A lone tryptophan, set in a loop beside a run of strands, marked the binding site on the target, a dinitrogenase iron-molybdenum cofactor biosynthesis domain-containing protein from Campylobacterota. Variants of an antibody Fv were ranked against this site, each step being compared with the incumbent, the best design so far. All structures and binding effects came from calculation, not experiment.

Target sequence: MKLAFTTVDPAWESMMEARFGRTYYVLIFDEQSGQITIHDNREIVNQEHGAGPKMAKLMADLGVDVIITGNGPGENARAVLAQMNTVIYVGAGEMSVAEAYKAYQEGALEKF

Starting Fv, numbered sequentially along each chain: VH: QVQLQESGPGLVKPSETLSLTCTVSGFSVNSYYLHWVRQAPGKGLEWLGVIDDEGKPYYNTPFTSRLTISVDTSKNQFSLKLSSVTAADTAVYYCARDYINALDHWGQGTLVTVSS VL: EIVLTQSPDFQSVTPKEKVTITCRASQSIYALLHWYQQKPDQSPKLLIKHAKDLESGIPSRFSGSGSGTDFTLTINSLEAEDAATYYCQQGYTETSTFGQGTKLEIK

The two are predicted to dock like this:
Amino acid sequence: MKLAFTTVDPAWESMMEARFGRTYYVLIFDEQSGQITIHDNREIVNQEHGAGPKMAKLMADLGVDVIITGNGPGENARAVLAQMNTVIYVGAGEMSVAEAYKAYQEGALEKF
Amino acid sequence: QVQLQESGPGLVKPSETLSLTCTVSGFSVNSYYLHWVRQAPGKGLEWLGVIDDEGKPYYNTPFTSRLTISVDTSKNQFSLKLSSVTAADTAVYYCARDYINALDHWGQGTLVTVSS
Amino acid sequence: EIVLTQSPDFQSVTPKEKVTITCRASQSIYALLHWYQQKPDQSPKLLIKHAKDLESGIPSRFSGSGSGTDFTLTINSLEAEDAATYYCQQGYTETSTFGQGTKLEIK
């Protein structure tokens, strides 16, 4: 499983970002290999319009299976994600990435 | 409990092939990236290469023509072969496990001396 | 290739002093910079992962900071057992690299 985390800073112990489309970094954890990849999202965040849908398109292009985030995607981003098999979990906005991953493993996160 | 152990000949003749095996326990070789690192006497750490969880290796550029890293899932081992060795290849060789992009567990190291 | 340059190469220090070691990357590696301690005749040991995350079992006098290209390892109130060589390492690319090392000796 490839998991995408919407993060404030590009680190495993970084806090999650509550806003799906306005997150500075996407941290991708590959459970198969135990490896982390970082995507710098600041160019998308700085755009006047369409940050949510563009983030959703990025997630699709990166081939993630699961998205873990704070508040969840807005309606337009959600429409993009609905055409994929990606599962979205929410409510992690006050956790670190490491804490959010543990909560995901324990089934403690709400499915969006 | 995670453990890694290097093994192989401590003495290799110039121009021959240096061959080492890392035996691991507490985890499966096909679930982590696994690295080889060496250290010449009195020198710093030199990264040699890594093998990914699917058996694909990546090598440090100076070694691409001489270095082979491979995995044996059935024995829970991964291996290093370095061909055409010289005295410059005399070093302590370490294997290490990669988790969340850091080398969290290391073997004890094995000294390999290249001498006539 | 990502080059990591440590400073200083060597430092002679007095117990209880604060020690600072730096590592500069030739390009951004975000926070994927790790610190290792190596005592004589021993294997390296992971101290800090992801620039600032203290590994389990490591004393709290060790701390790390930085992101991007500039990173710092700090030892607050140095202990005699901290005499060792310290290495930074980047885990950003598949082809990893180490800094040249910083040797700490006790006066």

In the starting model, the heavy-chain loops met the target from S33 to I36 and reached F29 and the tryptophan, W12. The light-chain loops covered target P10, W12, E13, Y25, I38 and D40.

The first step substituted I to M at heavy-chain position 100, in CDR-H3, where isoleucine lay against target W12, F29 and I36 and shared a backbone hydrogen bond with G34. Predicted binding improved, and this variant became the incumbent. Methionine kept the same contacts, so its flexible, unbranched chain may simply have fitted the hydrophobic patch more comfortably.

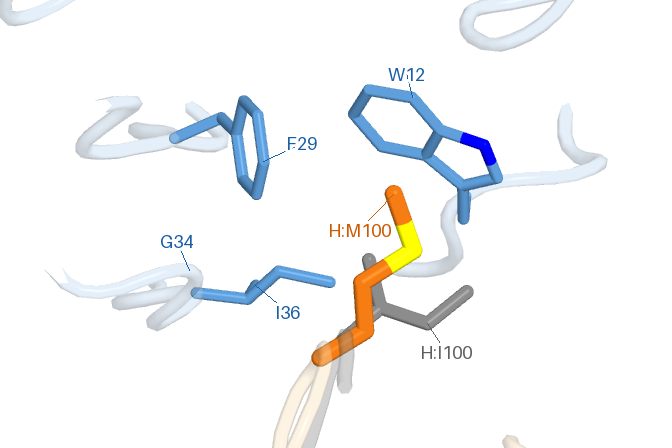
I to M at heavy-chain position 100, with the old side chain gray, the new one orange, and target W12, F29, G34 and I36 blue. Here and below, any dashes link polar atoms that lie close in one sampled model; the discussion ignores those that don't recur across predictions.

Next came Y to F at heavy-chain position 33, in CDR-H1, where tyrosine rested on target S33 and Q35. Predicted binding was essentially unchanged, and tyrosine stayed. Phenylalanine touched both residues too, suggesting that the hydroxyl added little.

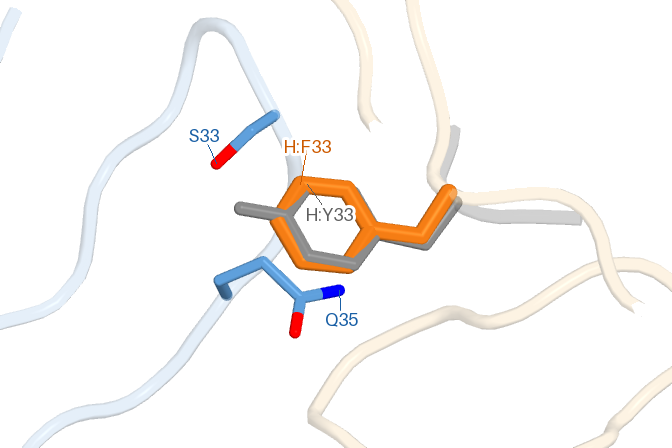
Y to F at heavy-chain position 33, beside target S33 and Q35.

The third step placed M to Y at heavy-chain position 100, among target W12, F29 and I36. Predicted affinity was lower, so methionine remained. Tyrosine preserved these contacts and the backbone bond, but neighboring heavy-chain Y99 lost touch with target F29, perhaps displaced by the bulky ring.

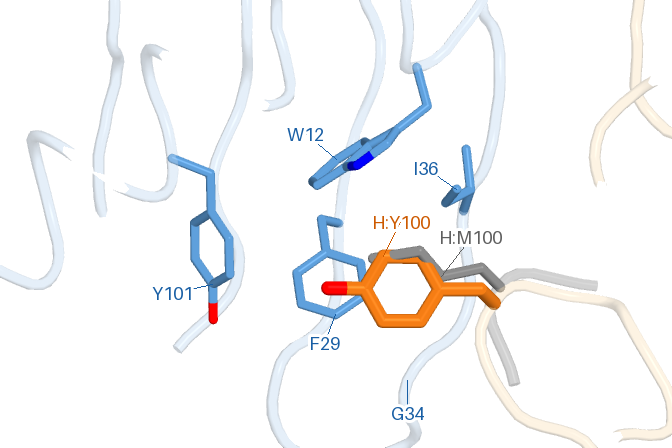
M to Y at heavy-chain position 100, with target W12, F29, G34 and I36.

Y to Q at heavy-chain position 33 replaced the ring lying over target S33 and Q35 with a polar amide. This was expected to hurt and was not kept. Glutamine reached only Q35, probably because it lacked the ring's breadth.

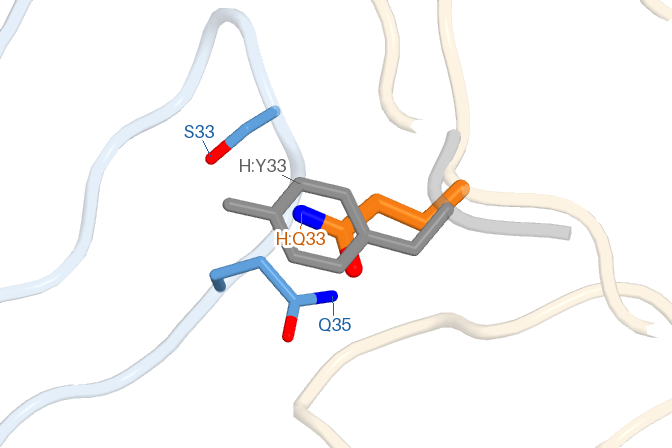
Y to Q at heavy-chain position 33, with target S33 and Q35.

The fifth step was S to D at heavy-chain position 31, a CDR-H1 residue that only grazed target Q32 and S33. The predicted effect was neutral, and the incumbent stood. Aspartate was equally peripheral, which may explain why its charge mattered little.

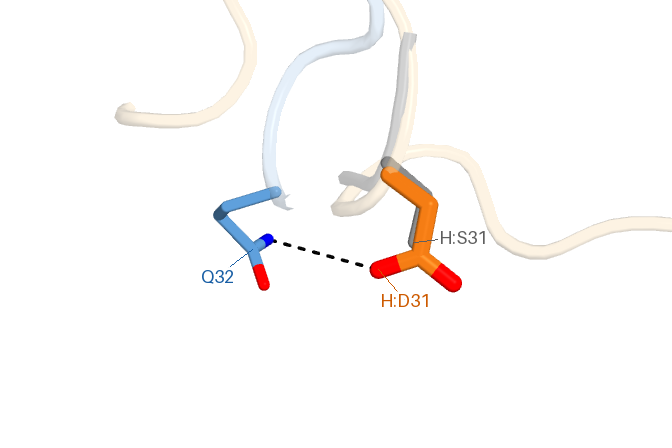
S to D at heavy-chain position 31, near target Q32.

Y to S at heavy-chain position 33 put a small side chain where tyrosine had covered target S33 and Q35. Predicted binding was sharply reduced, and tyrosine was retained. The variant could not be placed reliably, so its contacts were unknown, although loss of the ring's surface was a plausible cause.

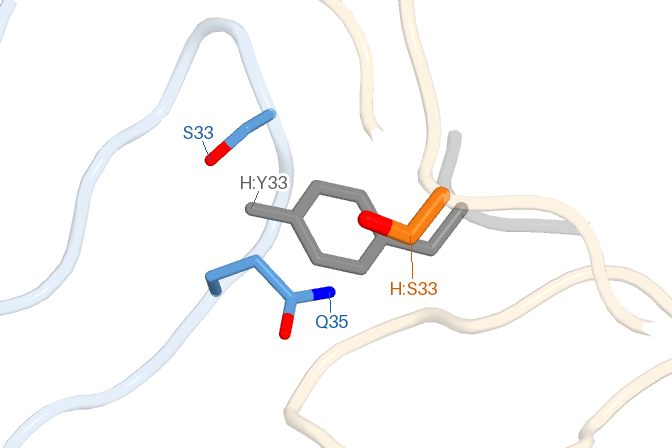
Y to S at heavy-chain position 33, with target S33 and Q35.

The seventh step made the substitution M to Q at heavy-chain position 100, against target W12, F29 and I36. Predicted affinity was about the same, and methionine stayed. Glutamine maintained all three contacts and the backbone bond to target G34. Being polar yet similar in shape to methionine, it suggested that a slender, flexible chain counted for more here than hydrophobicity alone.

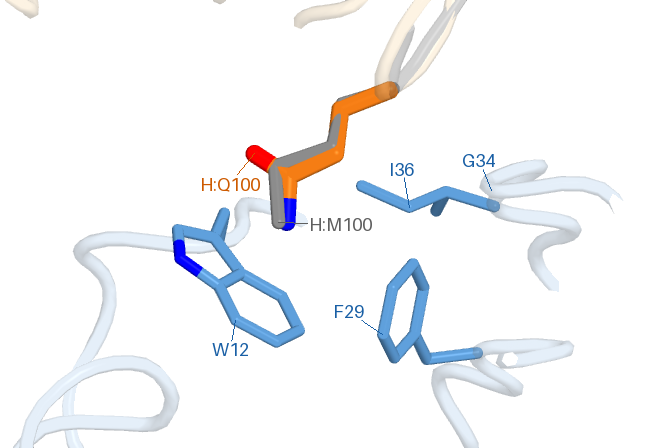
M to Q at heavy-chain position 100, among target W12, F29, G34 and I36.

In CDR-L1, L to F at light-chain position 32 enlarged a residue that leaned on target I38. Predicted binding was unchanged, leaving leucine in place. Phenylalanine reached target I36 as well as I38, but the added contact brought no evident benefit.

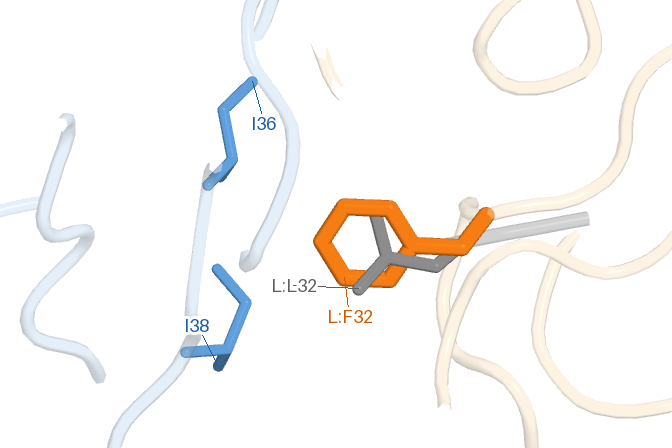
L to F at light-chain position 32, beside target I36 and I38.

Y to F at heavy-chain position 99 removed the hydroxyl from a CDR-H3 ring set against target F29 and G34. The predicted effect was negligible, and tyrosine was kept. Both contacts persisted, implying that the ring supplied them.

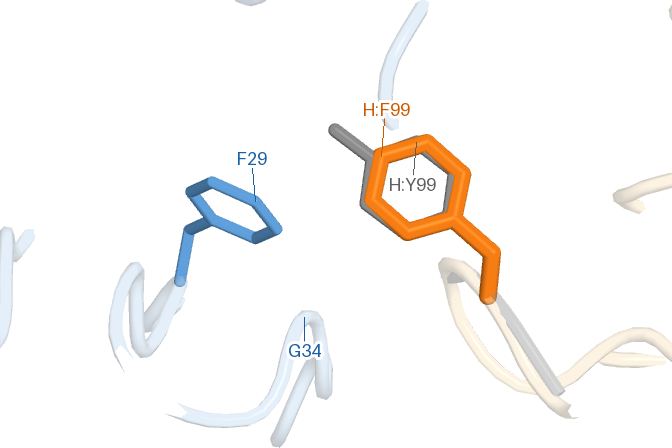
Y to F at heavy-chain position 99, with target F29 and G34.

The tenth step combined M to F at heavy-chain position 100 with D to T at light-chain position 53, in CDR-L2. Methionine had touched target W12, F29 and I36, while aspartate had pressed against the similarly charged target E13. The predicted effect was negative, and the pair was set aside. Phenylalanine kept methionine's contacts, threonine only brushed E13, and heavy-chain Y99 again lost target F29. The resemblance to the third step suggested crowding by a ring, though this step alone could not separate the substitutions.

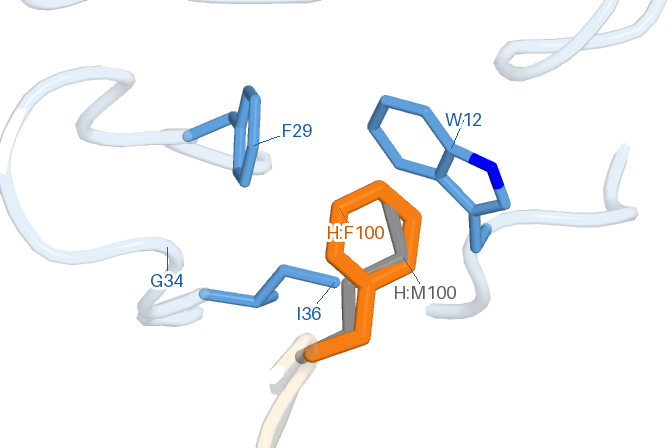
M to F at heavy-chain position 100, with target W12, F29, G34 and I36.

Y to N at heavy-chain position 32 altered a CDR-H1 residue in marginal contact with target S33. Predicted affinity held level, and the incumbent was retained. Asparagine likewise skimmed S33, so this ring apparently contributed little to the interface.

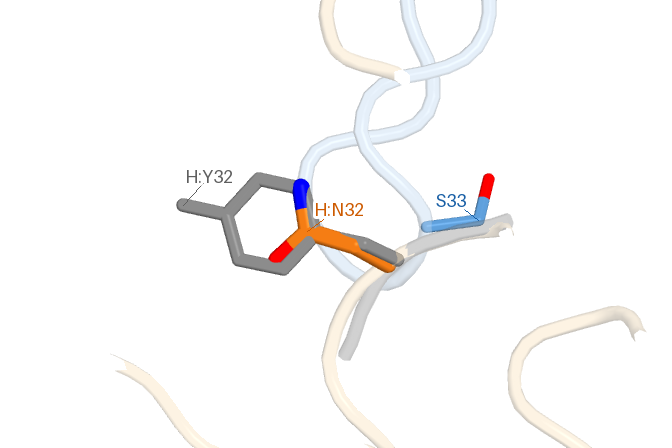
Y to N at heavy-chain position 32, near target S33.

The twelfth step applied D to T at light-chain position 53 by itself, removing the carboxylate next to target E13. Predicted affinity was higher, and the substitution joined heavy-chain M100 in the incumbent. Threonine lay against E13 and hydrogen-bonded to it, and light-chain H50 now did both as well. Exchanging repulsion for hydrogen bonds was the likely benefit, and the result pointed to phenylalanine as the liability in the tenth step.

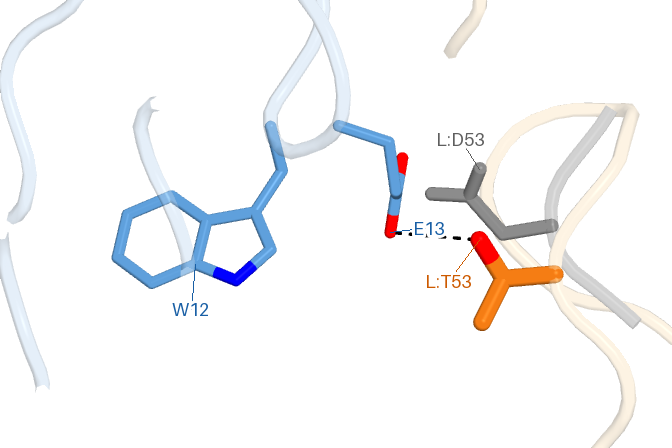
D to T at light-chain position 53, with target W12 and E13.

Y to K at light-chain position 30 replaced a CDR-L1 ring that, in the incumbent, rested on target P10 and I38. Predicted binding was reduced, so tyrosine stayed. Lysine touched both residues and target Y25, but light-chain H50 lost its hydrogen bond and packing with target E13. The ring may have helped seat the light-chain loops in a way that lysine could not.

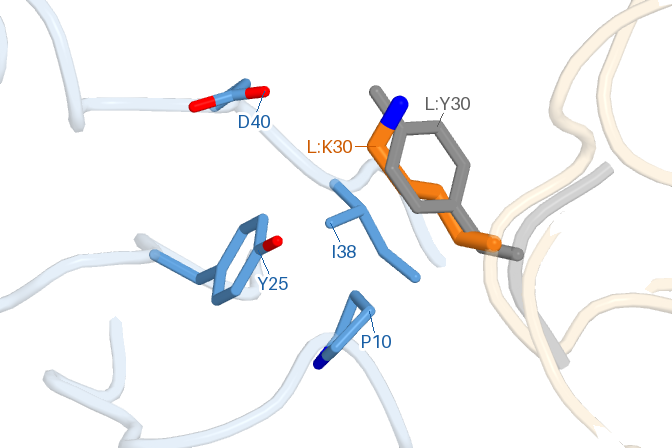
Y to K at light-chain position 30, with target P10, Y25, I38 and D40.

The fourteenth step paired E to K at heavy-chain position 54, in CDR-H2, with I to V at light-chain position 29, in CDR-L1. Neither original residue touched the target consistently. Together they were expected to help, and both entered the incumbent. The new residues made no lasting contact either, so contacts did not explain the gain. A longer-range attraction to the acidic target or a subtle loop adjustment was conceivable, but neither substitution could be credited alone.

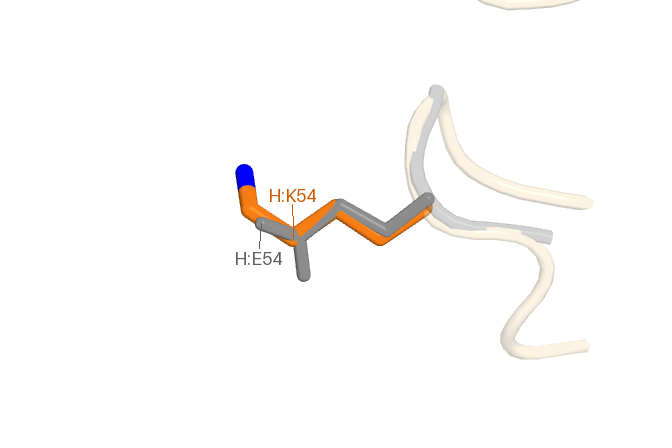
E to K at heavy-chain position 54, with no target residue near enough to be drawn.

N to T at heavy-chain position 101 changed a CDR-H3 residue that sat against target I36 and hydrogen-bonded to its backbone. The predicted effect was strongly negative, and asparagine remained. Threonine lost that bond and only grazed target Q35 and I36, while light-chain H50 parted from target W12. A new hydrogen bond between light-chain Y30 and target D40 did not compensate. The short, branched side chain probably could not reach the strand as the amide had.

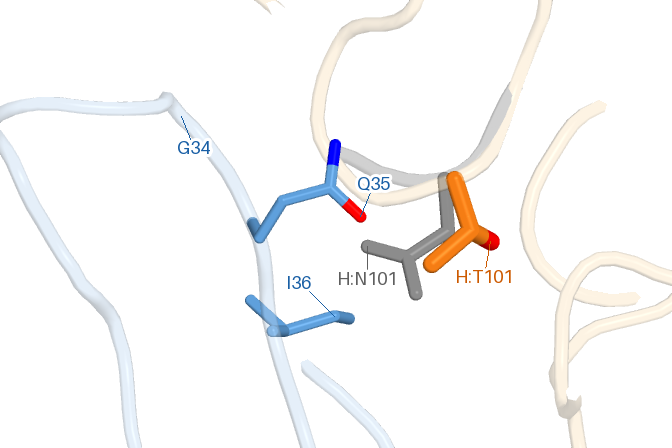
N to T at heavy-chain position 101, beside target G34, Q35 and I36.

S to A at light-chain position 96, in CDR-L3, involved a residue with no persistent target contact. Predicted binding was unchanged, and serine was kept. Alanine was similarly uninvolved, consistent with a position outside the interface.

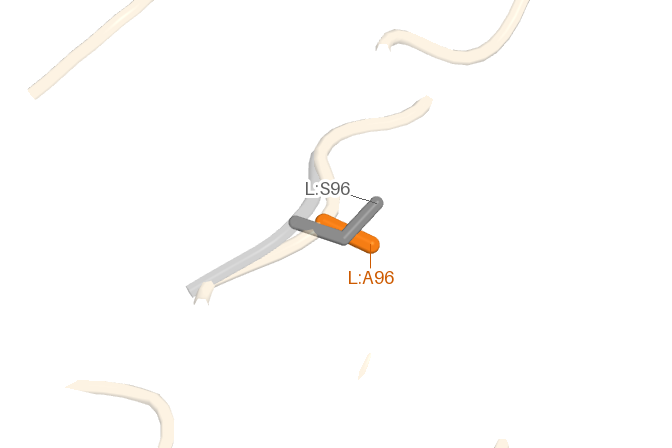
S to A at light-chain position 96, with no target residue close enough to show.

N to S at heavy-chain position 101 put a small, unbranched residue in place of the amide bonded to the backbone of target I36. Predicted affinity was far lower, and the incumbent stood. Serine made no stable contact with the target. Since both replacements fared poorly, the missing amide was a likelier cause than threonine's branching.

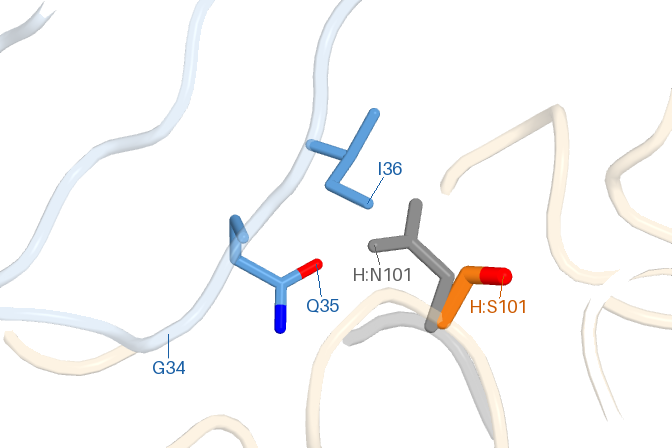
N to S at heavy-chain position 101, with target G34, Q35 and I36.

The best design overall carried heavy-chain K54 and M100 with light-chain V29 and T53. Its predicted binding was much improved over the start, and its interface was modelled with confidence.

Final sequence: VH: QVQLQESGPGLVKPSETLSLTCTVSGFSVNSYYLHWVRQAPGKGLEWLGVIDDKGKPYYNTPFTSRLTISVDTSKNQFSLKLSSVTAADTAVYYCARDYMNALDHWGQGTLVTVSS VL: EIVLTQSPDFQSVTPKEKVTITCRASQSVYALLHWYQQKPDQSPKLLIKHAKTLESGIPSRFSGSGSGTDFTLTINSLEAEDAATYYCQQGYTETSTFGQGTKLEIK

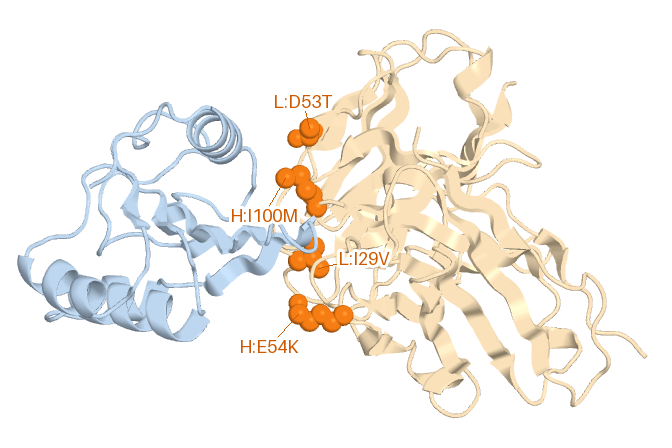
The final complex, with the target pale blue, the binder pale orange, and side chains differing from the start as orange spheres.

The predictions favored a binder anchored along target G34 to I36, through the backbone of heavy-chain position 100 and an asparagine at heavy-chain position 101. The patch formed by target W12, F29 and I36 was best served by methionine or glutamine at heavy-chain position 100. Either tyrosine or phenylalanine suited heavy-chain positions 33 and 99, and tyrosine was preferred to lysine at light-chain position 30. Beside target E13, the models favored a neutral hydrogen-bonding residue at light-chain position 53, supported by light-chain H50. Heavy-chain K54 and light-chain V29 were favored as a pair, for uncertain reasons.

The predictions argued against isoleucine or an aromatic ring at heavy-chain position 100 and against a negative charge facing target E13. They weighed most heavily against serine at heavy-chain position 33 and against trading the amide at heavy-chain position 101 for a short hydroxyl side chain.